# Reshaping a minibinder against a bacterial pyrophosphokinase

The surface this binder covers is made largely of loops, bordered by short stretches of strand and one side of a helix. It mixes hydrophobic side chains, backbone groups available for hydrogen bonding, and charges of both signs. It belongs to 2-amino-4-hydroxy-6-hydroxymethyldihydropteridine pyrophosphokinase, a folate biosynthesis enzyme, here from Gammaproteobacteria.

Target sequence: MQEGIYIGLGSNLDQPIQQILTAINHLRQSRELRIEAVSGLYRTPPMGPKNQADYINAVVKLSTDLSPQQLLTFLQTKENEQARTRNSGHWGPRTLDLDLLIYGDQLINTLQLTVPHIGIANRAFVLYPLQDISTHLHIPTLGLVSDLIAQLQEPKPEMIDTLKHNV

The binder has 71 residues and three helices.

Starting sequence: MVKFEPYATEKQKKIFRKKVKLLIKELREIKKRGGSEEEYENLLDIFRRLRPFIENPEYLIEVLEKVLKEK

Structure prediction before any mutation:
């Protein structure tokens, strides 16, 4: 199995805390994956109209025999099985996003997939959950998560629950 | 024009612009040859993964819809 794989989870629609917890549970039950750690849940205000819900984010560390592209396809299937589009058509946001953040030491840059994830270097809603579950994490080409957090320009997101969400 | 979220660095914006350009190009190519539902779903997924980094996603949606209506 390949280790050092991190998945980001995000939701701001249709009971986002429950969406994240349900998704974590489904990932834990998957035969393709071995879940090794789950971060706390973090809340970030939306960057737009005041009538949008807050974002809820978490990170999961896992190992798998799936290749990076196979894992992306697997995550897309899980998003489609759980997520639904509300109040928007074909192009609307999903109720659940599952992102491949890090895949060991691999560097990938295709139209479909950027690894390490394109937003990982400077986003609090990714970096703080990563630090939760991997205090000394070194991200390929980007360095230590602690150094990246020290450089953040955005505020620390609120952690809304204890770190003991085991699913 | 597509505008990116305020925390994006110039290096990230360059990558985002390239991905947006390729998304539009790939949609146009798939439309011309009569792409499968799976091919369109893959492009939709690429858009959805880019959307959080875009301040004005309605502009990009309008561009993609225009491509879908081309001859």
């Amino acid at each position: 199995m390949q280790e050092g794989i991190y998945i980001g989870l995000g939701s701001n629609l249709d009971q986002p805390i429950q969406q994240i917890l349900t998704a974590i549970n489904h990932l834990r039950q998957s035969r393709e994956l071995r879940i090794e750690a789950v971060s706390g849940l973090y809340r970030t205000p939306p960057m737009g109209p005041k009538n949008q819900a807050d974002y809820i984010n978490a990170v999961v560390k896992l190992s798998t025999d799936l290749s990076p592209q196979q894992l992306l396809t697997f995550l897309q299937t899980k998003e489609n099985e759980q997520a639904r589009t509300r109040n928007s058509g074909h192009w609307g946001p999903r109720t659940l996003d599952l992102d491949l953040l890090i895949y060991g030491d691999q560097l990938i840059n295709t139209l479909q997939l950027t690894v390490p994830h394109i937003g990982i270097a400077n986003r609090a809603f990714v970096l703080y959950p990563l630090q939760d579950i991997s205090t000394h994490l070194h991200i390929p080409t980007l360095g230590l998560v602690s150094d990246l957090i020290a450089q953040l320009q955005e505020p620390k997101p609120e952690m809304i629950d204890t770190l003991k969400h085991n699913v | 024009m597509v505008k990116f979220e305020p925390y994006a660095t110039e290096k990230q914006k360059k990558i985002f612009r390239k991905k947006v350009k390729l998304l539009i190009k790939e949609l146009r190519e798939i439309k011309k040859r009569g792409g499968s539902e799976e091919e369109y779903e893959n492009l939709l997924d690429i858009f959805r993964r880019l959307r959080p980094f875009i301040e004005n996603p309605e502009y990009l949606i309008e561009v993609l819809e225009k491509v879908l209506k081309e001859k």

All structures and changes in binding described here come from computation, with no laboratory measurement. Each step applies one or more swaps to the parent sequence, meaning the best design up to that point, and is judged against it.

## Step 1: I46V

I46V is expected to help binding. In the binder's second helix, isoleucine lies against the target's L111 and Q112, and valine keeps both contacts with one carbon fewer. Elsewhere, the binder's R49 reaches target L72, while its E5 loses a salt bridge to target R123. The smaller branched side chain may let the helix settle more comfortably. V46 joins the parent sequence.

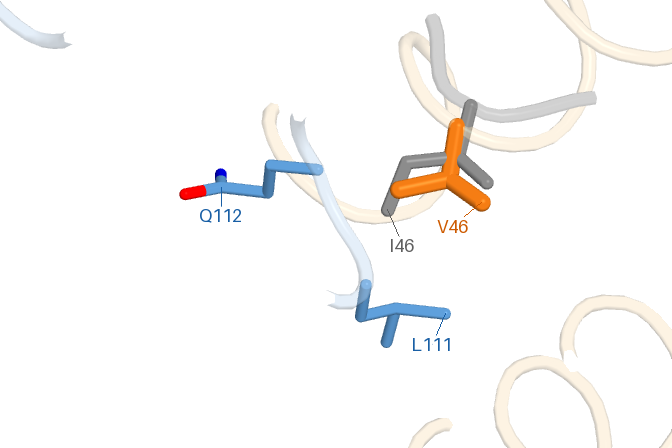
I46V beside L111 and Q112, with the old side chain in gray, the new one in orange and target residues in blue. Only one of the repeated predictions is pictured each time, with dashes for its possible hydrogen bonds; the description keeps to bonds found in a majority of the models.

## Step 2: L44S

L44S is expected to hurt badly. This second-helix leucine rests against H90 and W91 in a target loop, and with serine the model finds no reliable placement for the binder. In this parent, the small polar side chain apparently cannot make up for the lost hydrophobic contact. The swap is dropped.

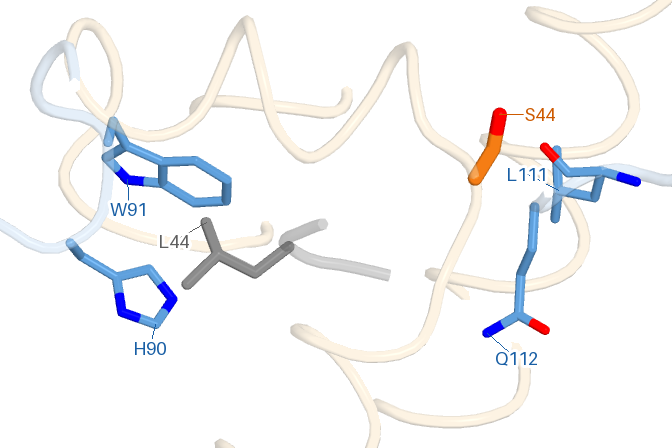
L44S, overlaid on the parent's pose, with target H90, W91, L111 and Q112.

## Step 3: R49V

With R49V, predicted binding suffers heavily. From the second helix, arginine forms salt bridges with target E79 and D99, hydrogen-bonds to the L98 backbone and touches L72, though it also sits near the positive R94. Valine only grazes target H117 and I118.

The binder shifts, and its R48 pairs with target D97 and D99, while its F16 loses contact with target I118. The new pairing seems insufficient here, so the parent stays.

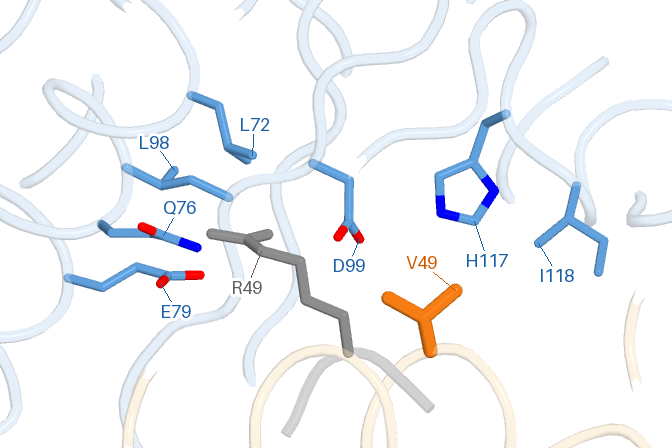
R49V among target L72, Q76, E79, L98, D99, H117 and I118.

## Step 4: I15K

I15K is expected to hurt a great deal. The isoleucine, in the binder's first helix, makes a hydrophobic contact with target I118, whereas the lysine variant has no dependable bound arrangement. Placing a charge against this nonpolar side chain is probably costly. I15 remains.

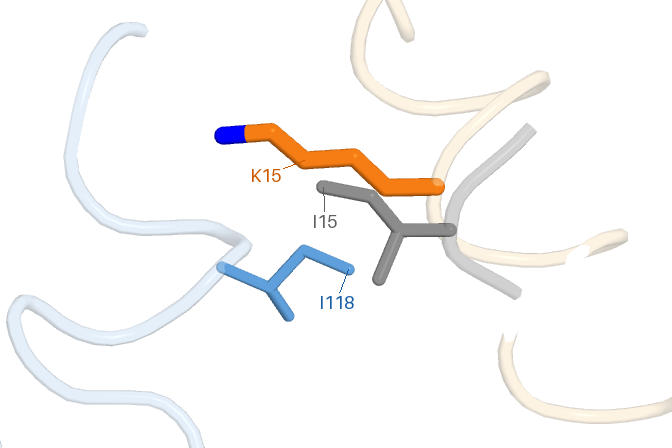
I15K next to target I118.

## Step 5: Q12F + L22F + R48N + F53E

Together, Q12F + L22F + R48N + F53E should hurt severely. In the parent's first helix, Q12 hydrogen-bonds to target N122 and the I118 backbone, and L22 meets target L111. In the second, R48 lies along target R94 and bonds to the H90 backbone, while F53 covers target H117 and G119.

The variant cannot be placed with confidence. Phenylalanine cannot reproduce glutamine's hydrogen bonds, and glutamate puts a charge where a ring was, but no single swap can be blamed. None is kept.

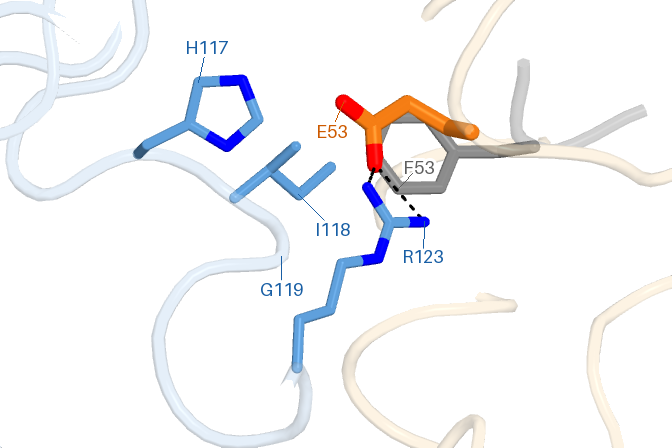
F53E with target H117, I118, G119 and R123.

## Step 6: I15V

I15V is expected to make essentially no difference. Valine preserves the contact with target I118, and the binder's E5 regains its salt bridge to target R123. Read alongside step 4, this suggests that hydrophobic character matters more at position 15 than exact size. With no clear gain, the parent keeps isoleucine.

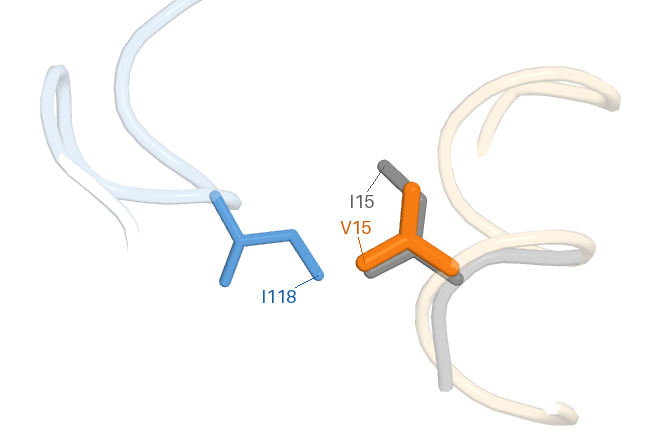
I15V against target I118.

## Step 7: E5D + Y40F + V46I + R51H

E5D + Y40F + V46I + R51H is expected to hurt considerably. The binder's loop residue D5 touches target M47 and forms a salt bridge with R123, which E5 only skimmed. In the second helix, position 40 has no consistent partner either way, I46 meets target Q112 but not L111, and H51 gives up arginine's hydrogen bond to the target's W91 backbone.

The binder also moves, separating its F16, L22 and L44 from target I118, L111 and H90, respectively. Those losses plausibly outweigh the new salt bridge, and the set is discarded.

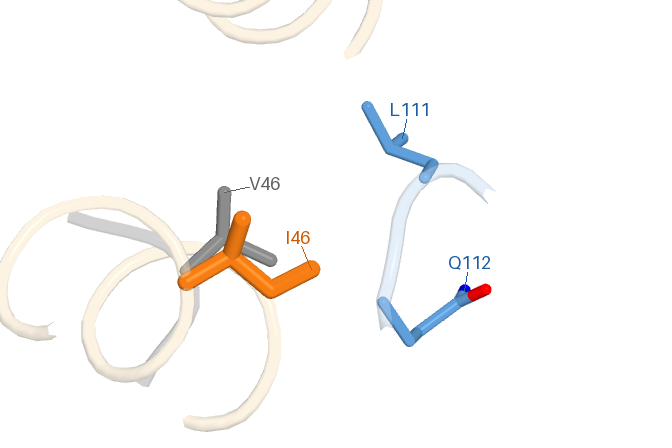
V46I beside target L111 and Q112.

## Step 8: F16A + N42S + L44S + R49V

The combination F16A + N42S + L44S + R49V is expected to help. In the binder's first helix, A16 retains only a trace of phenylalanine's contact with target I118. In the second, S42 withdraws somewhat from target Q112, and S44 stays against H90, hydrogen-bonding to its backbone and to R94. V49 gives up arginine's salt bridges, but the binder's R48 now pairs with target D97 and its Y40 reaches target H90.

L44S and R49V were each strongly unfavorable alone, so their effects depend on context. Perhaps shrinking several side chains together permits a fit that neither single swap allows. No one swap can take the credit, and all four enter the parent sequence.

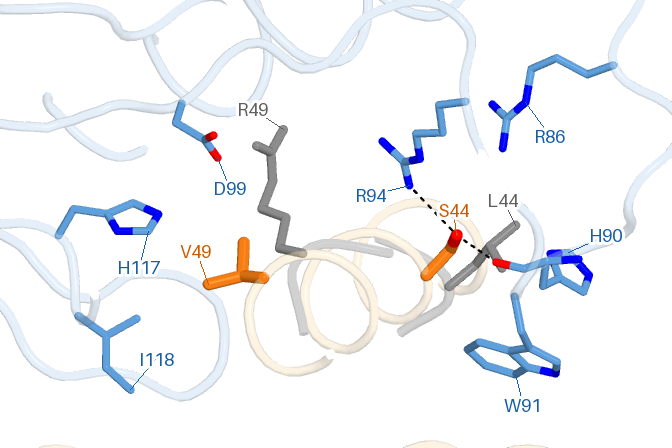
R49V and L44S with target R86, H90, W91, R94, D99, H117 and I118.

## Step 9: F53R

Expect F53R to hurt sharply. In the new parent, this second-helix ring lies over target I118 and G119, and replacing it with arginine leaves no trustworthy pose. Glycine exposes a flat stretch of backbone that likely suits a ring better than a flexible, charged chain, especially with the target's positive R123 nearby. F53 stays.

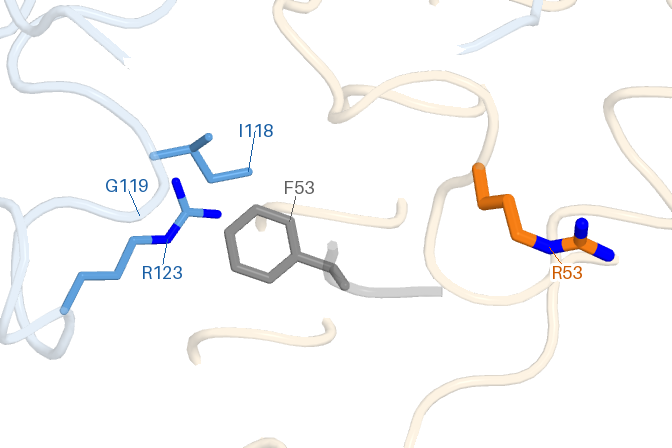
F53R, superimposed on the parent's pose, with target I118, G119 and R123.

## Step 10: A16S + L23Y + Y40K + L64I

A16S + L23Y + Y40K + L64I is predicted to hurt markedly. On the binder, S16 has no stable partner, nearby Y23 only brushes target W91 and L111, and K40 largely loses tyrosine's contact with target H90. I64, in the third helix, meets target W91 just as leucine did.

The binder's L22 and L27 also lose contact with target L111 and W91, respectively. Thinner coverage of these loops may explain the result, though the swaps cannot be separated. The parent is unchanged.

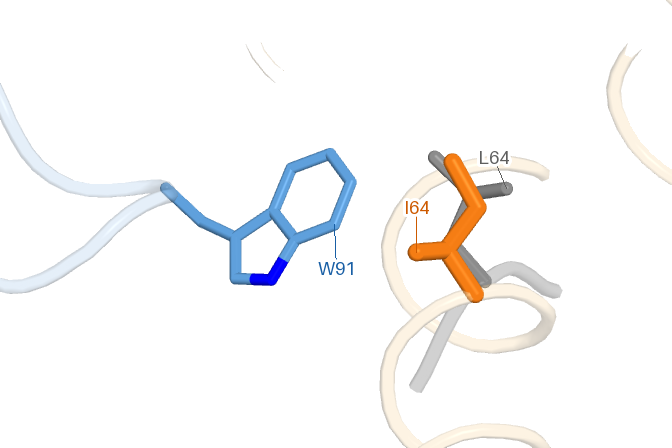
L64I against target W91.

## Step 11: I15V + L43F + V46L + P52L

A large loss in predicted binding follows I15V + L43F + V46L + P52L. The binder's V15 still meets target I118. Along its second helix, F43 gains contact with target L111 and Q112, L46 keeps L111, and L52 loses proline's contact with R123.

Meanwhile, the binder's S44 comes away from target H90, and its R48 no longer lies along target R94. Added bulk near target L111 may disturb the helix's fit, although no swap is isolated here. The set is not adopted.

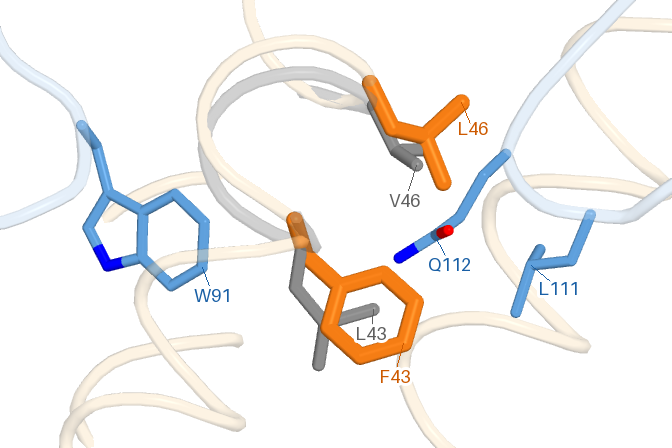
L43F and V46L with target W91, L111 and Q112.

## Step 12: Q12Y

Q12Y is expected to hurt substantially. The binder's glutamine hydrogen-bonds to target N122 and the I118 backbone, while the tyrosine variant has no convincing placement. An amide can donate and accept hydrogen bonds in a compact space, and a hydroxyl on a large ring probably cannot match that geometry. Q12 is retained.

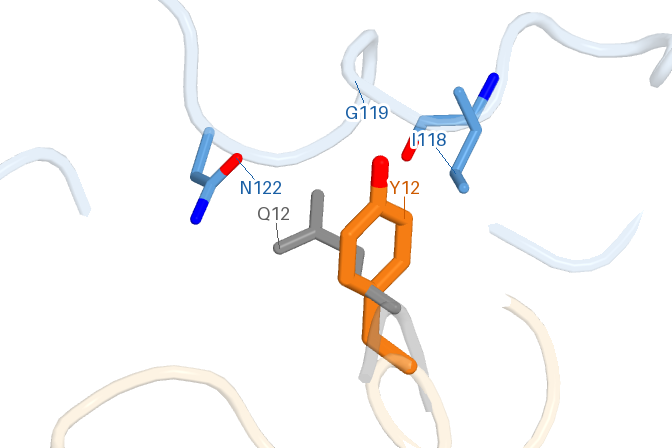
Q12Y, laid over the parent's pose, with target I118, G119 and N122.

## Step 13: K19Q

For K19Q, the expectation is that it hurts greatly. This first-helix lysine hydrogen-bonds to target T114 and the backbones of T110 and L111. With glutamine, the model cannot settle on a pose. Lysine's long reach and positively charged tip seem suited to this cluster of oxygens in a way that a shorter, neutral amide is not. K19 stays.

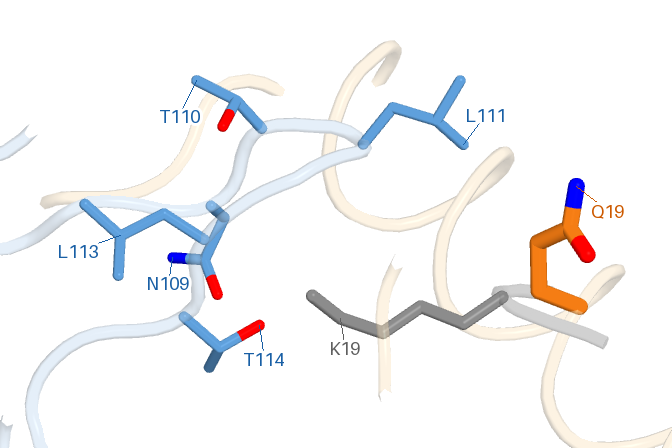
K19Q with target N109, T110, L111, L113 and T114.

## Step 14: V46Q

V46Q should hurt by a wide margin. Valine touches target L111, and glutamine touches both L111 and Q112, so the contacts alone do not explain the loss. One possibility, consistent with step 1, is that this spot prefers a compact nonpolar side chain. The parent keeps valine.

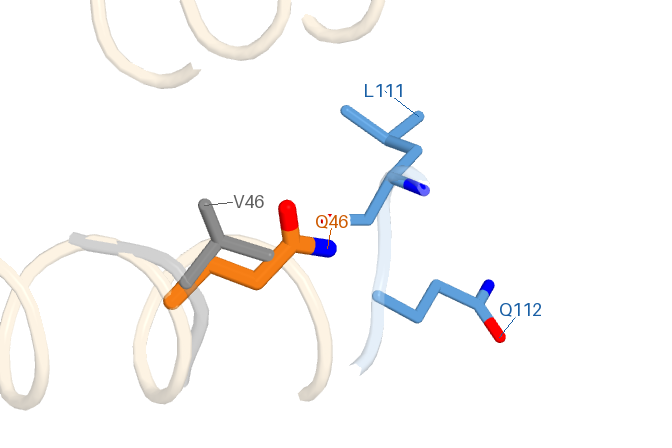
V46Q beside target L111 and Q112.

## Step 15: D45A + F47Y + V49T + F53L

D45A + F47Y + V49T + F53L is expected to hurt. All four swaps lie in the binder's second helix. A45 loses aspartate's hydrogen bond to target Q76 and salt bridge to R94, though it also removes a negative charge near E79. Y47 still meets target W91, T49 remains peripheral, and L53 keeps target I118 but not G119.

The binder's S44 and R48 also lose bonds to target R94 and D99, respectively, while its Y7 gains one to R123. A weakened polar network is a plausible cause, and these swaps are set aside.

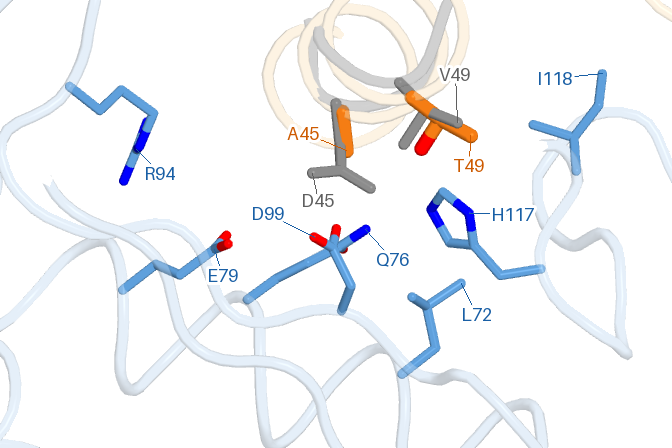
D45A and V49T with target L72, Q76, E79, R94, D99, H117 and I118.

## Step 16: Q12R

Q12R is expected to hurt strongly. Where glutamine links the target's I118 backbone and N122, arginine yields no reliable bound model. It offers hydrogen-bond donors, but it is longer, charged and lacks an acceptor. As with tyrosine, polarity alone does not appear to be enough. The parent stands.

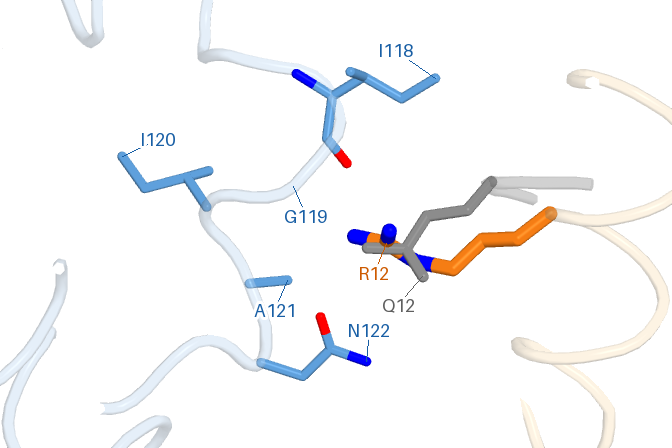
Q12R, overlaid on the parent's pose, with target I118, G119, I120, A121 and N122.

## The resulting design and what the target asks for

The best design comes from step 8 and carries F16A + N42S + L44S + I46V + R49V. Its interface is modelled with confidence, and its predicted binding is far better than that of the starting sequence.

Final sequence: MVKFEPYATEKQKKIARKKVKLLIKELREIKKRGGSEEEYESLSDVFRVLRPFIENPEYLIEVLEKVLKEK

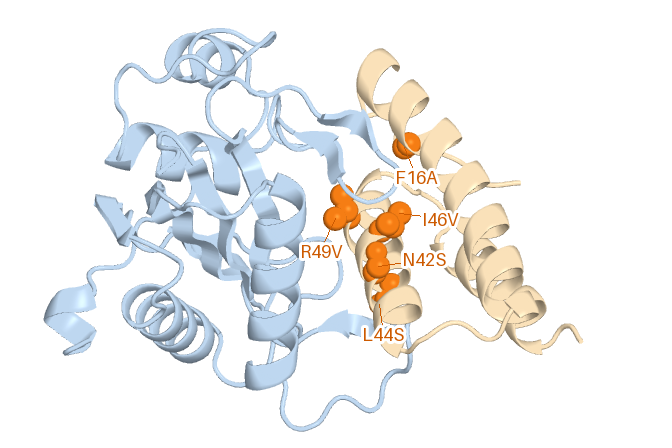
The final complex, with the target in pale blue, the binder in pale orange and side chains that differ from the start as orange spheres.

Along the target's loops from T110 to N122, the predictions favor precise polar partners beside nonpolar ones. On the binder, that means glutamine at 12, lysine at 19, isoleucine or valine at 15, a compact valine at 46 and phenylalanine at 53. Around target W91, the model keeps a hydrophobic cradle of binder L27, F47, I61, L64 and L68, although none of these was tested alone.

For the target's charged patch, the favored design pairs binder D45 with R94 and binder R48 with D97 and D99. Serine at 44 and valine at 49 are favored only as part of the set that includes A16 and S42. The predictions argue against making either of those two swaps alone in the earlier background, and against large replacements for Q12, a shorter neutral residue at 19, positive charge at 15 or 53, and a longer polar side chain at 46.